# Fitting a nanobody to a lysozyme inhibitor

A glutamate stands on a strand of the lysozyme inhibitor from Rhodobacterales, bringing a negative charge to a site rich in aromatic rings. The binder facing it is a 125-residue nanobody.

Target sequence: MRVLLMSLLALPLPLPALASDYSCNFSKECYEDEACAASDFTVEVRSGEDKMVTDFGTFPILAKRDEPDVLTVFVHSEGAVYLLSAGPRAARFTAHVTQGPQSITYLGLCEKVG

Starting nanobody: QVQLVESGGGLVQAGGSLRLSCAASGSTFNFPLMGWYRQAPGKQRELVAAINIKGSTDYADSVKGRFTISRGNAKNTVYLQMNSLSVEDTAVYYCAAGFTPSGSYPGRERIYAYWGQGTQVTVSS

Computed backbone of the complex, before any changes:
């Protein structure tokens, strides 16, 4: 009597996305194609709460892309949109100002928290 | 809709002082960058002073030591204290606000998304 070992094909349930929080410091700012200059701009990303926290406001995250090594978040204000990507060795924050249009890119680092 | 409203302009004797105020309404956020520009008759509009959300300031060379920019307790309020005024300071003064936390580019007019209607400052000799 052959015992049929039925392998339960586990349907690939999507693993719940781990909500990652980040603390970011951006030490350079680059306006358009001009030479970059020093900055001191800090951001906290509370991915589980869908918030980006800055000194000038707390922004609801409108879209995010949570990849294994990189979190990307998109937020907006009254006249600009902000894109932030937090990776293990680099972080980017870009302000797209609708007037113009024009951009400032911020270069820095994020640390994963909690 | 965001609105910037200047006040405190007027006529003043040379050597005198004025304090300009600007309040932004209609924003749910603080502006990371605010500043004052001025335009004298027949001249291009020029930066006078800027302040970022962390309180870092920048000034035109022509006003250093005489003018002081500051933020109020409400972060979307900015002031310009103007001392030792001369006839060359006669201009329309504009409040401006931007959405980037720039400390290095405050002279770029395009970085400012909102502008007040201006307040006249006239310095008589």
């Amino acid at each position: 009597m052959r015992v049929l070992l039925m392998s339960l094909l586990a349907l690939p349930l999507p693993l719940p996305a781990l909500a990652s929080d980040y603390s970011c410091n951006f030490s350079k700012e680059c306006y358009e194609d001009e030479a970059c200059a020093a900055s001191d701009f800090t951001v906290e990303v509370r991915s589980g709460e869908d918030k980006m926290v800055t000194d000038f406001g707390t922004f609801p995250i409108l879209a995010k892309r949570d990849e294994p090594d990189v979190l990307t978040v998109f937020v907006h204000s009254e006249g600009a949109v902000y894109l932030l990507s937090a990776g293990p060795r680099a972080a980017r924050f870009t302000a797209h100002v609708t007037q113009g249009p024009q951009s400032i890119t911020y270069l820095g680092l994020c640390e994963k928290v909690g | 809709q965001v609105q910037l409203v200047e006040s405190g302009g007027g006529l003043v004797q040379a050597g005198g002082s004025l304090r300009l105020s600007c309040a932004a309404s209609g924003s749910t956020f603080n502006f990371p960058l605010m500043g004052w520009y001025r335009q004298a008759p027949g001249k291009q509009r020029e930066l006078v002073a800027a302040i970022n959300i962390k309180g870092s300031t920048d000034y035109a060379d022509s006003v250093k030591g005489r003018f002081t920019i500051s933020r109020g307790n409400a972060k979307n309020t900015v002031y310009l204290q103007m001392n030792s005024l001369s006839v060359e300071d006669t201009a329309v003064y504009y409040c401006a606000a931007g959405f980037t936390p720039s400390g290095s580019y405050p002279g770029r007019e395009r970085i400012y998304a909102y502008w007040g209607q201006g307040t006249q400052v006239t310095v008589s000799s």

Numbering is sequential along each chain and follows no antibody scheme. The glutamate is target E29, which meets the nanobody's CDR3 loop, as do target Y31, I104 and Y106. CDR1 lies against target F56, F59 and E78, and CDR2 against target D55 and F56.

Nothing here is measured: structures and binding effects alike are computational predictions. Each variant makes one replacement in the incumbent, the best design so far, and is compared with it.

## CDR3 along the strands and loops

Problem. Is Y112->S predicted to help or hurt binding?

Solution. It is predicted to hurt. Binder Y112 only grazes target Q99, and serine just brushes Q99 and Q102. Nearby, binder R108 leaves target Y31 and binder R110 loses its backbone hydrogen bond to target Q102, so the ring may matter as a support for the loop.

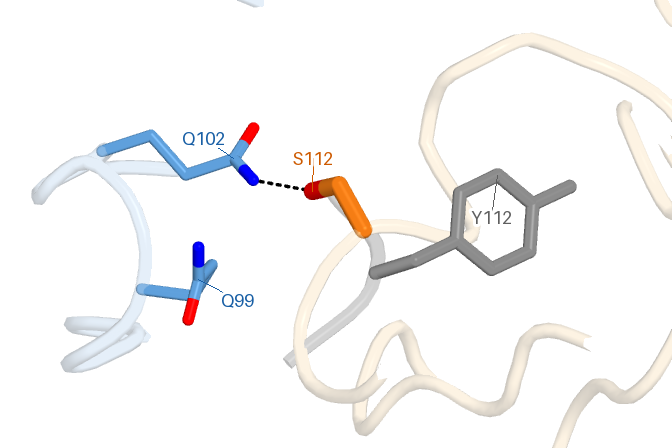
Y112->S, with the old side chain in gray, the new one in orange, and target Q99 and Q102 in blue. Here and below, any dashes link polar atoms that lie close in one sampled model; a bond that most other predictions lack is treated as absent in the text.

Problem. Is the S104->D variant modelled as worse at binding than the incumbent?

Solution. Yes, worse. Binder S104 hydrogen-bonds to target E29 through both backbone and side chain. Aspartate keeps a bond to the backbone of target A38 and touches A37, but lets go of E29, and binder Y105 loses its bond to the E29 backbone. Repulsion between carboxylates may contribute.

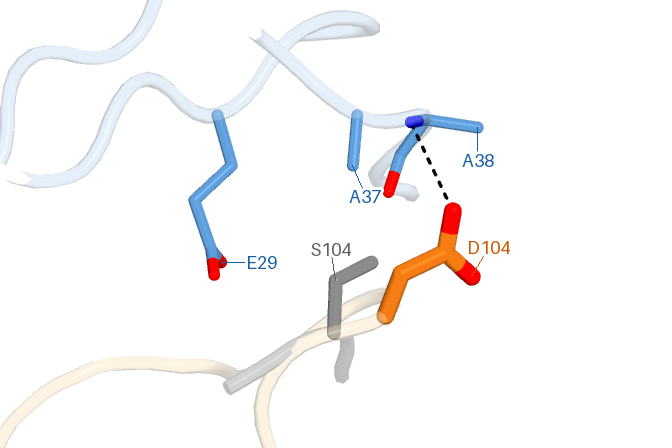
S104->D beside target E29, A37 and A38.

Problem. Explain whether the I111->L variant gains or loses predicted affinity.

Solution. It gains predicted affinity and becomes the incumbent. Isoleucine rests on target I104, whereas leucine reaches both I104 and Y31. Moving the branch outward probably lets the same hydrophobic volume bridge these two side chains.

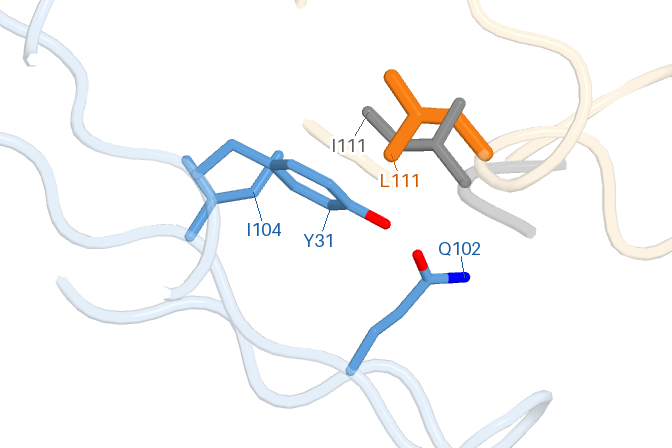
I111->L among target Y31, Q102 and I104.

## CDR1 and CDR2, from target D55 to E78

Problem. True or false: P32->M strengthens predicted binding.

Solution. False; predicted binding gets weaker. Either side chain at this CDR1 position lies against target F56, so the direct contact does not explain the loss. Proline's rigid ring may hold the loop in a shape that flexible methionine cannot.

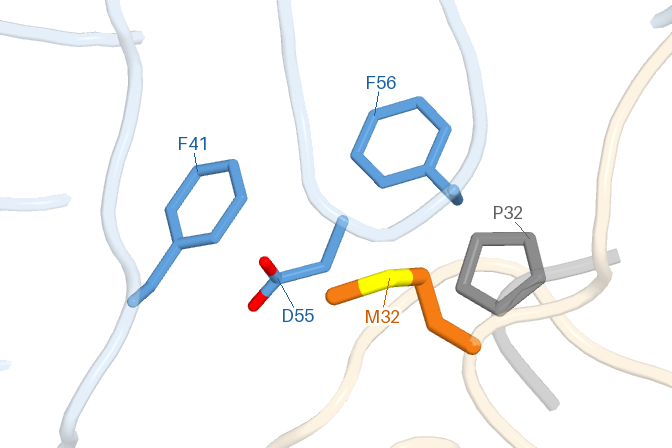
P32->M near target F41, D55 and F56.

Problem. Is the F29->S variant predicted to bind more strongly?

Solution. No, it appears comparable, and the incumbent stays. Binder F29 in CDR1 contacts target F59 and S77, while serine keeps only F59. A large aromatic group seems dispensable here.

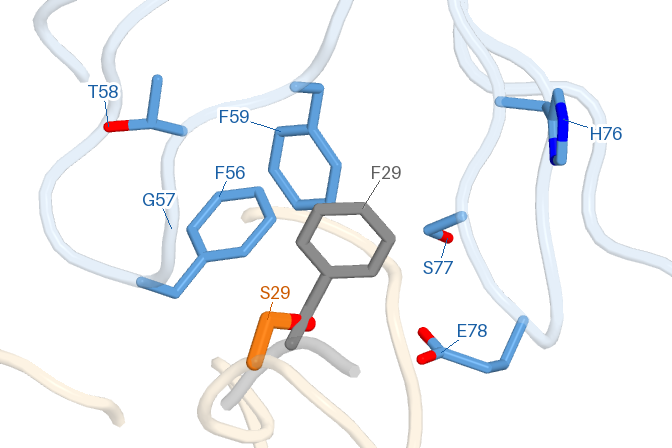
F29->S with target F56, F59, S77 and E78.

Problem. Does I53->S help or hurt computed binding?

Solution. It helps, and the replacement is carried forward. At this CDR2 position, serine preserves isoleucine's packing against target D55 and F56 and adds a hydrogen bond to D55. A hydroxyl is plausibly a better neighbour for a carboxylate than a hydrocarbon is.

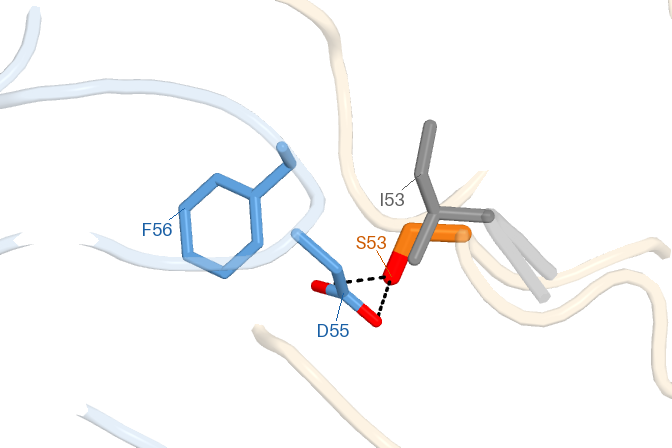
I53->S next to target D55 and F56.

Problem. Is the T28->N variant expected to bind worse than the incumbent?

Solution. No, they are comparable, and threonine is kept. Binder T28 in CDR1 hydrogen-bonds to target E78 through backbone and side chain. Asparagine retains only the backbone bond, suggesting that the hydroxyl contributes little.

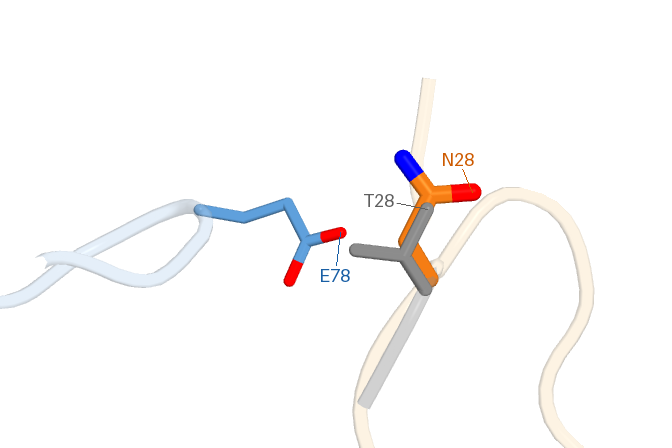
T28->N facing target E78.

## The middle of CDR3 at target E29

Problem. Explain whether the S102->T variant gains or loses modelled affinity.

Solution. It gains modelled affinity and takes over as incumbent. Threonine keeps serine's hydrogen bond to target E29 and restores a backbone bond to target Y106 seen in the starting design. Binder Y105 also regains contacts with target C30 and the Y31 backbone. The added methyl may steady the loop without sacrificing the hydroxyl.

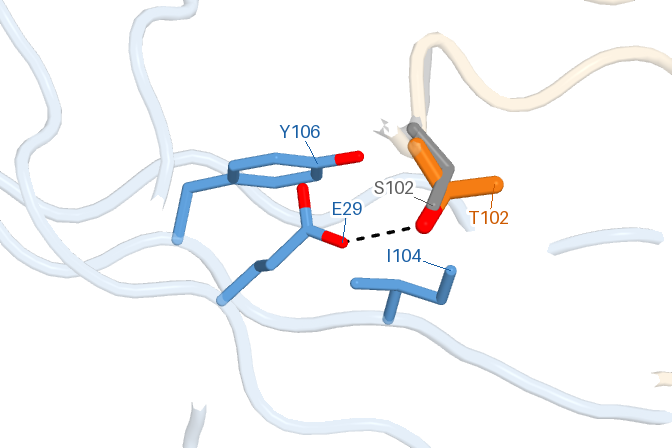
S102->T among target E29, I104 and Y106.

Problem. True or false: S104->F strengthens computed binding.

Solution. False; computed binding gets much weaker. Serine hydrogen-bonds to target E29 and the A38 backbone, whereas phenylalanine merely leans on A38. Binder Y105 again loses its bond to the E29 backbone. Since phenylalanine is neutral, charge cannot be the whole story at this position.

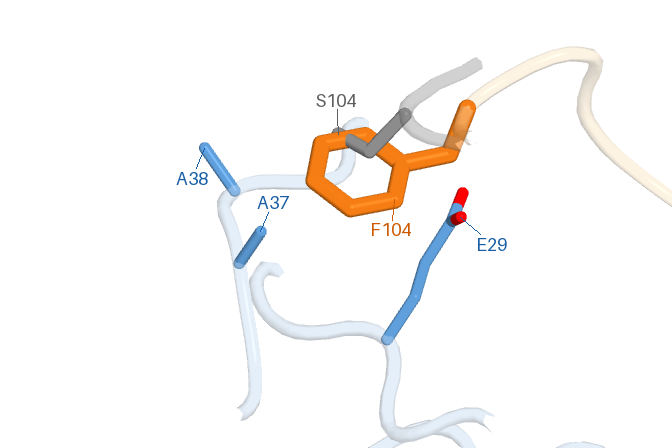
S104->F beside target E29, A37 and A38.

Problem. With binder T102 now in place, is the S104->D variant predicted to bind more strongly?

Solution. No, it is predicted to bind far more weakly. Aspartate touches target A38 but makes none of serine's hydrogen bonds, and binder T102 and Y105 lose theirs to target E29. The disturbance seems to spread to the neighbours that share this glutamate.

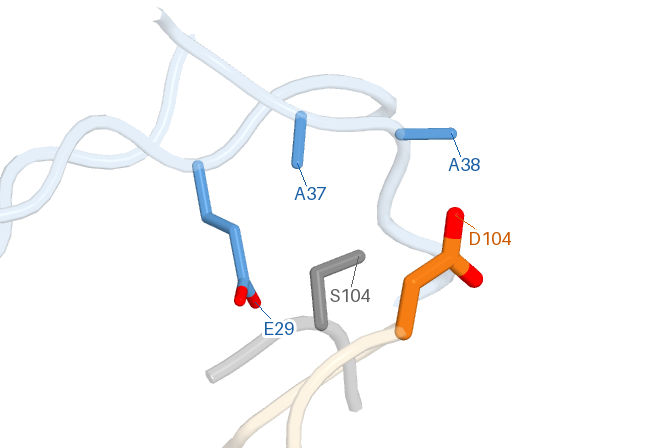
S104->D with target E29, A37 and A38.

## Around the rings of target F56 and Y31

Problem. Is P32->Y expected to help or hurt binding?

Solution. It is expected to hurt badly. Tyrosine still contacts target F56, but CDR3 contacts shift, with binder T102 losing its backbone bond to target Y106. Both methionine and tyrosine fall short, which suggests that binder position 32 needs proline's compactness or rigidity.

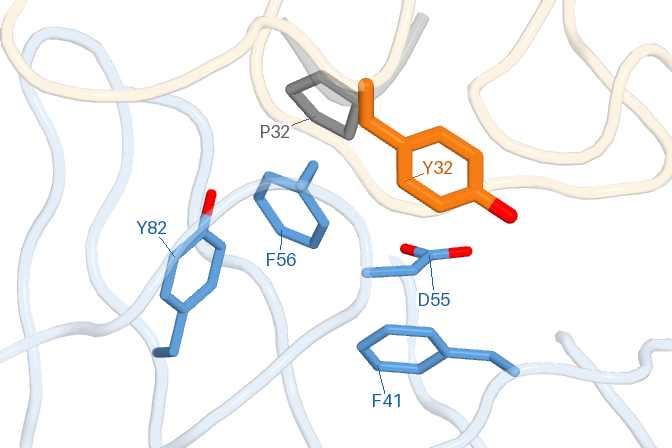
P32->Y near target F41, D55, F56 and Y82.

Problem. Is the Y105->V variant predicted to bind worse than the incumbent?

Solution. Yes, far worse. Binder Y105 in CDR3 lies across target E29, C30 and Y31 and hydrogen-bonds to the backbones of E29, Y31 and A35. Valine makes no lasting contact with the target, presumably because it lacks the reach, the flat ring and the hydroxyl.

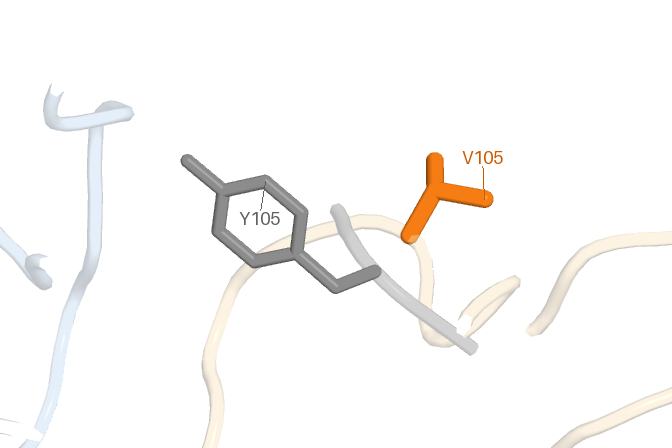
Y105->V, with the old binder laid onto the new pose and no target residue close enough to draw.

Problem. Explain whether the S53->V variant gains or loses computed affinity.

Solution. It loses computed affinity. Both residues touch target D55 and F56, and binder K54 even recovers a salt bridge to D55, so the contacts give no clear cause. Serine's own bond to D55 is absent from this incumbent's model. Still, valine and isoleucine both trail serine, pointing to a preference for a small polar group.

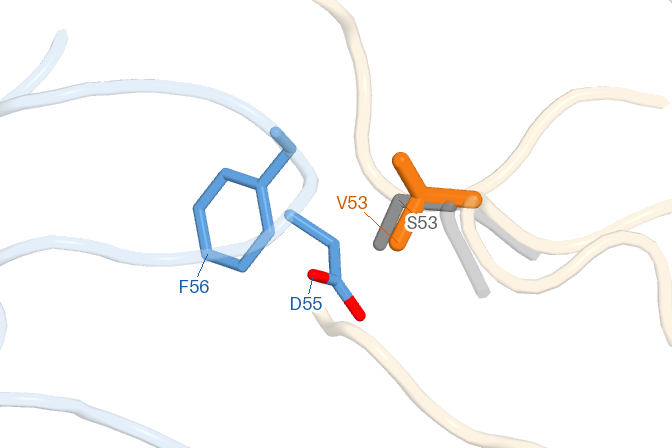
S53->V next to target D55 and F56.

## CDR3 near target Q102

Problem. True or false: R110->K strengthens modelled binding.

Solution. False; modelled binding is essentially unchanged, and arginine stays. Lysine keeps the backbone hydrogen bond to target Q102 and drops arginine's bond to target Y31, which therefore appears optional.

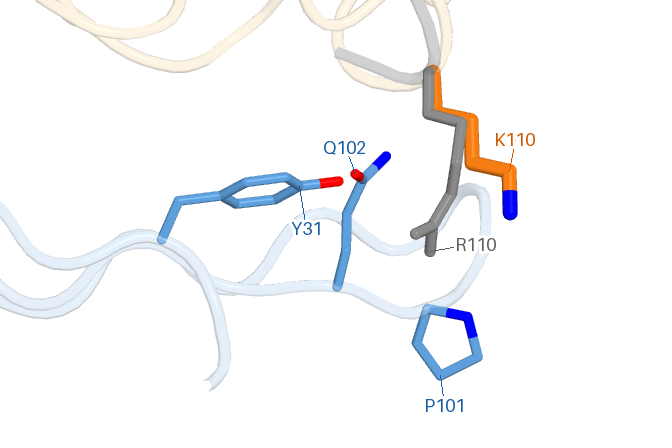
R110->K with target Y31, P101 and Q102.

Problem. Is the T100->I variant predicted to bind more strongly?

Solution. No, it appears comparable and is not adopted. Threonine contacts target A95 and I104, and isoleucine contacts V97, Q102 and I104. Meanwhile binder L111 leaves target I104 and binder Y105 leaves target C30, so gains and losses may cancel.

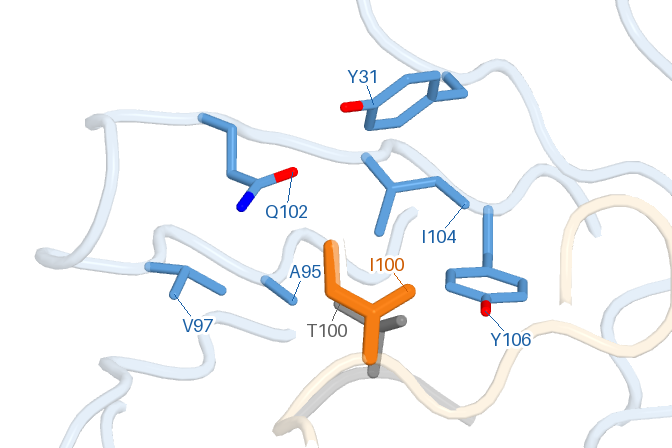
T100->I among target A95, V97, Q102 and I104.

Problem. Does R110->S help or hurt predicted binding?

Solution. It hurts greatly. Serine keeps the backbone bond to target Q102 and loses the bond to target Y31, just as lysine does, so those contacts cannot explain the difference. Binder T102 and Y105 also lose bonds to target Y106 and E29, respectively. Length or positive charge, shared by arginine and lysine, probably matters on this acidic target.

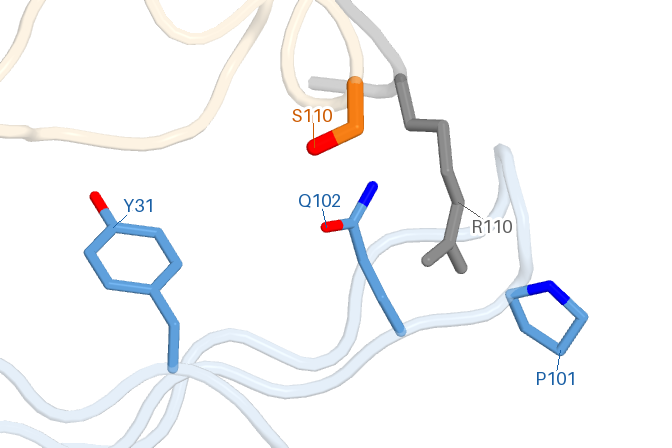
R110->S with target Y31, P101 and Q102.

## CDR3 between target E29 and the A38 loop

Problem. Is the T102->Y variant modelled as worse at binding than the incumbent?

Solution. Yes, much worse. Tyrosine keeps the backbone bond to target Y106 and settles against target S39 and F41, but gives up threonine's hydrogen bond to target E29. Binder G103 and Y105 lose bonds to E29 too. New packing apparently cannot repay the loss of that polar network.

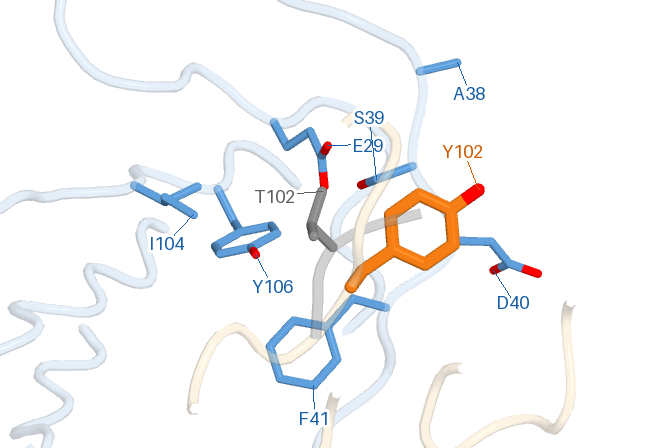
T102->Y among target E29, S39, F41 and Y106.

Problem. Explain whether the S104->W variant gains or loses expected affinity.

Solution. It loses expected affinity. Tryptophan rests on target E29 and A37 without serine's hydrogen bonds. It costs less than the smaller phenylalanine, so bulk alone does not set the penalty. The likelier common cause is that every replacement tried here breaks the bonds from binder positions 104 and 105 to target E29.

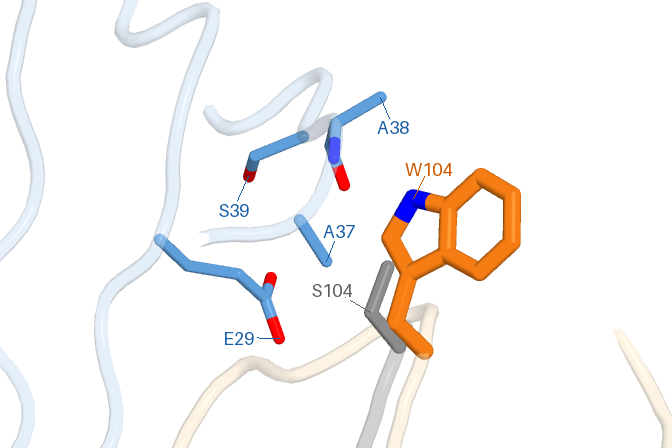
S104->W beside target E29, A37, A38 and S39.

Problem. True or false: G103->L strengthens predicted binding.

Solution. False; predicted binding is about the same, and glycine remains. Its backbone hydrogen bond to target E29 gives way to a glancing leucine contact. Binder S104 gains a side-chain bond to E29, which may compensate.

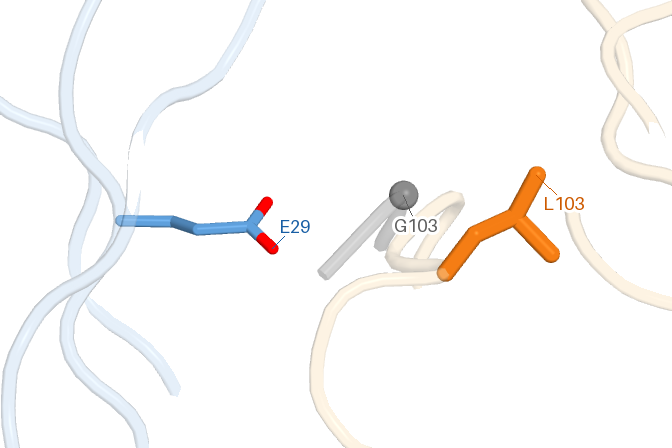
G103->L facing target E29.

## The whole interface

The best design carries I53->S + S102->T + I111->L. It is predicted to bind far better than the starting nanobody, and its interface is modelled with confidence.

Final nanobody: QVQLVESGGGLVQAGGSLRLSCAASGSTFNFPLMGWYRQAPGKQRELVAAINSKGSTDYADSVKGRFTISRGNAKNTVYLQMNSLSVEDTAVYYCAAGFTPTGSYPGRERLYAYWGQGTQVTVSS

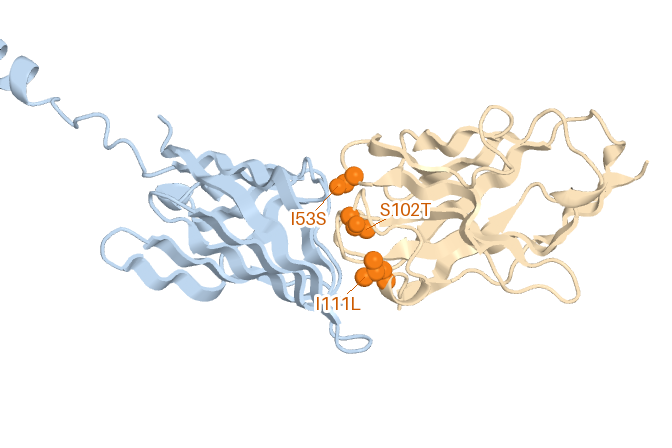
The final complex, with the target in pale blue, the binder in pale orange, and the side chains that differ from the start as orange spheres.

The predictions favor a CDR3 fitted closely around target E29 and Y31. On the binder, that means small hydroxyl-bearing residues at 102 and 104, threonine and serine respectively, and a tyrosine at 105 that both packs and bonds to the target backbone. They also favor a long, positive side chain at 110, leucine at 111 and tyrosine over serine at 112. Beside target D55 and F56, the preferred binder residues are proline at 32 and serine at 53.

Binder positions 28, 29, 100 and 103 each tolerate the one replacement tried. The changes to avoid, according to the predictions, are aromatic rings at 102 or 104, aspartate at 104, short side chains at 105 or 110, larger ones at 32, and branched hydrocarbons at 53.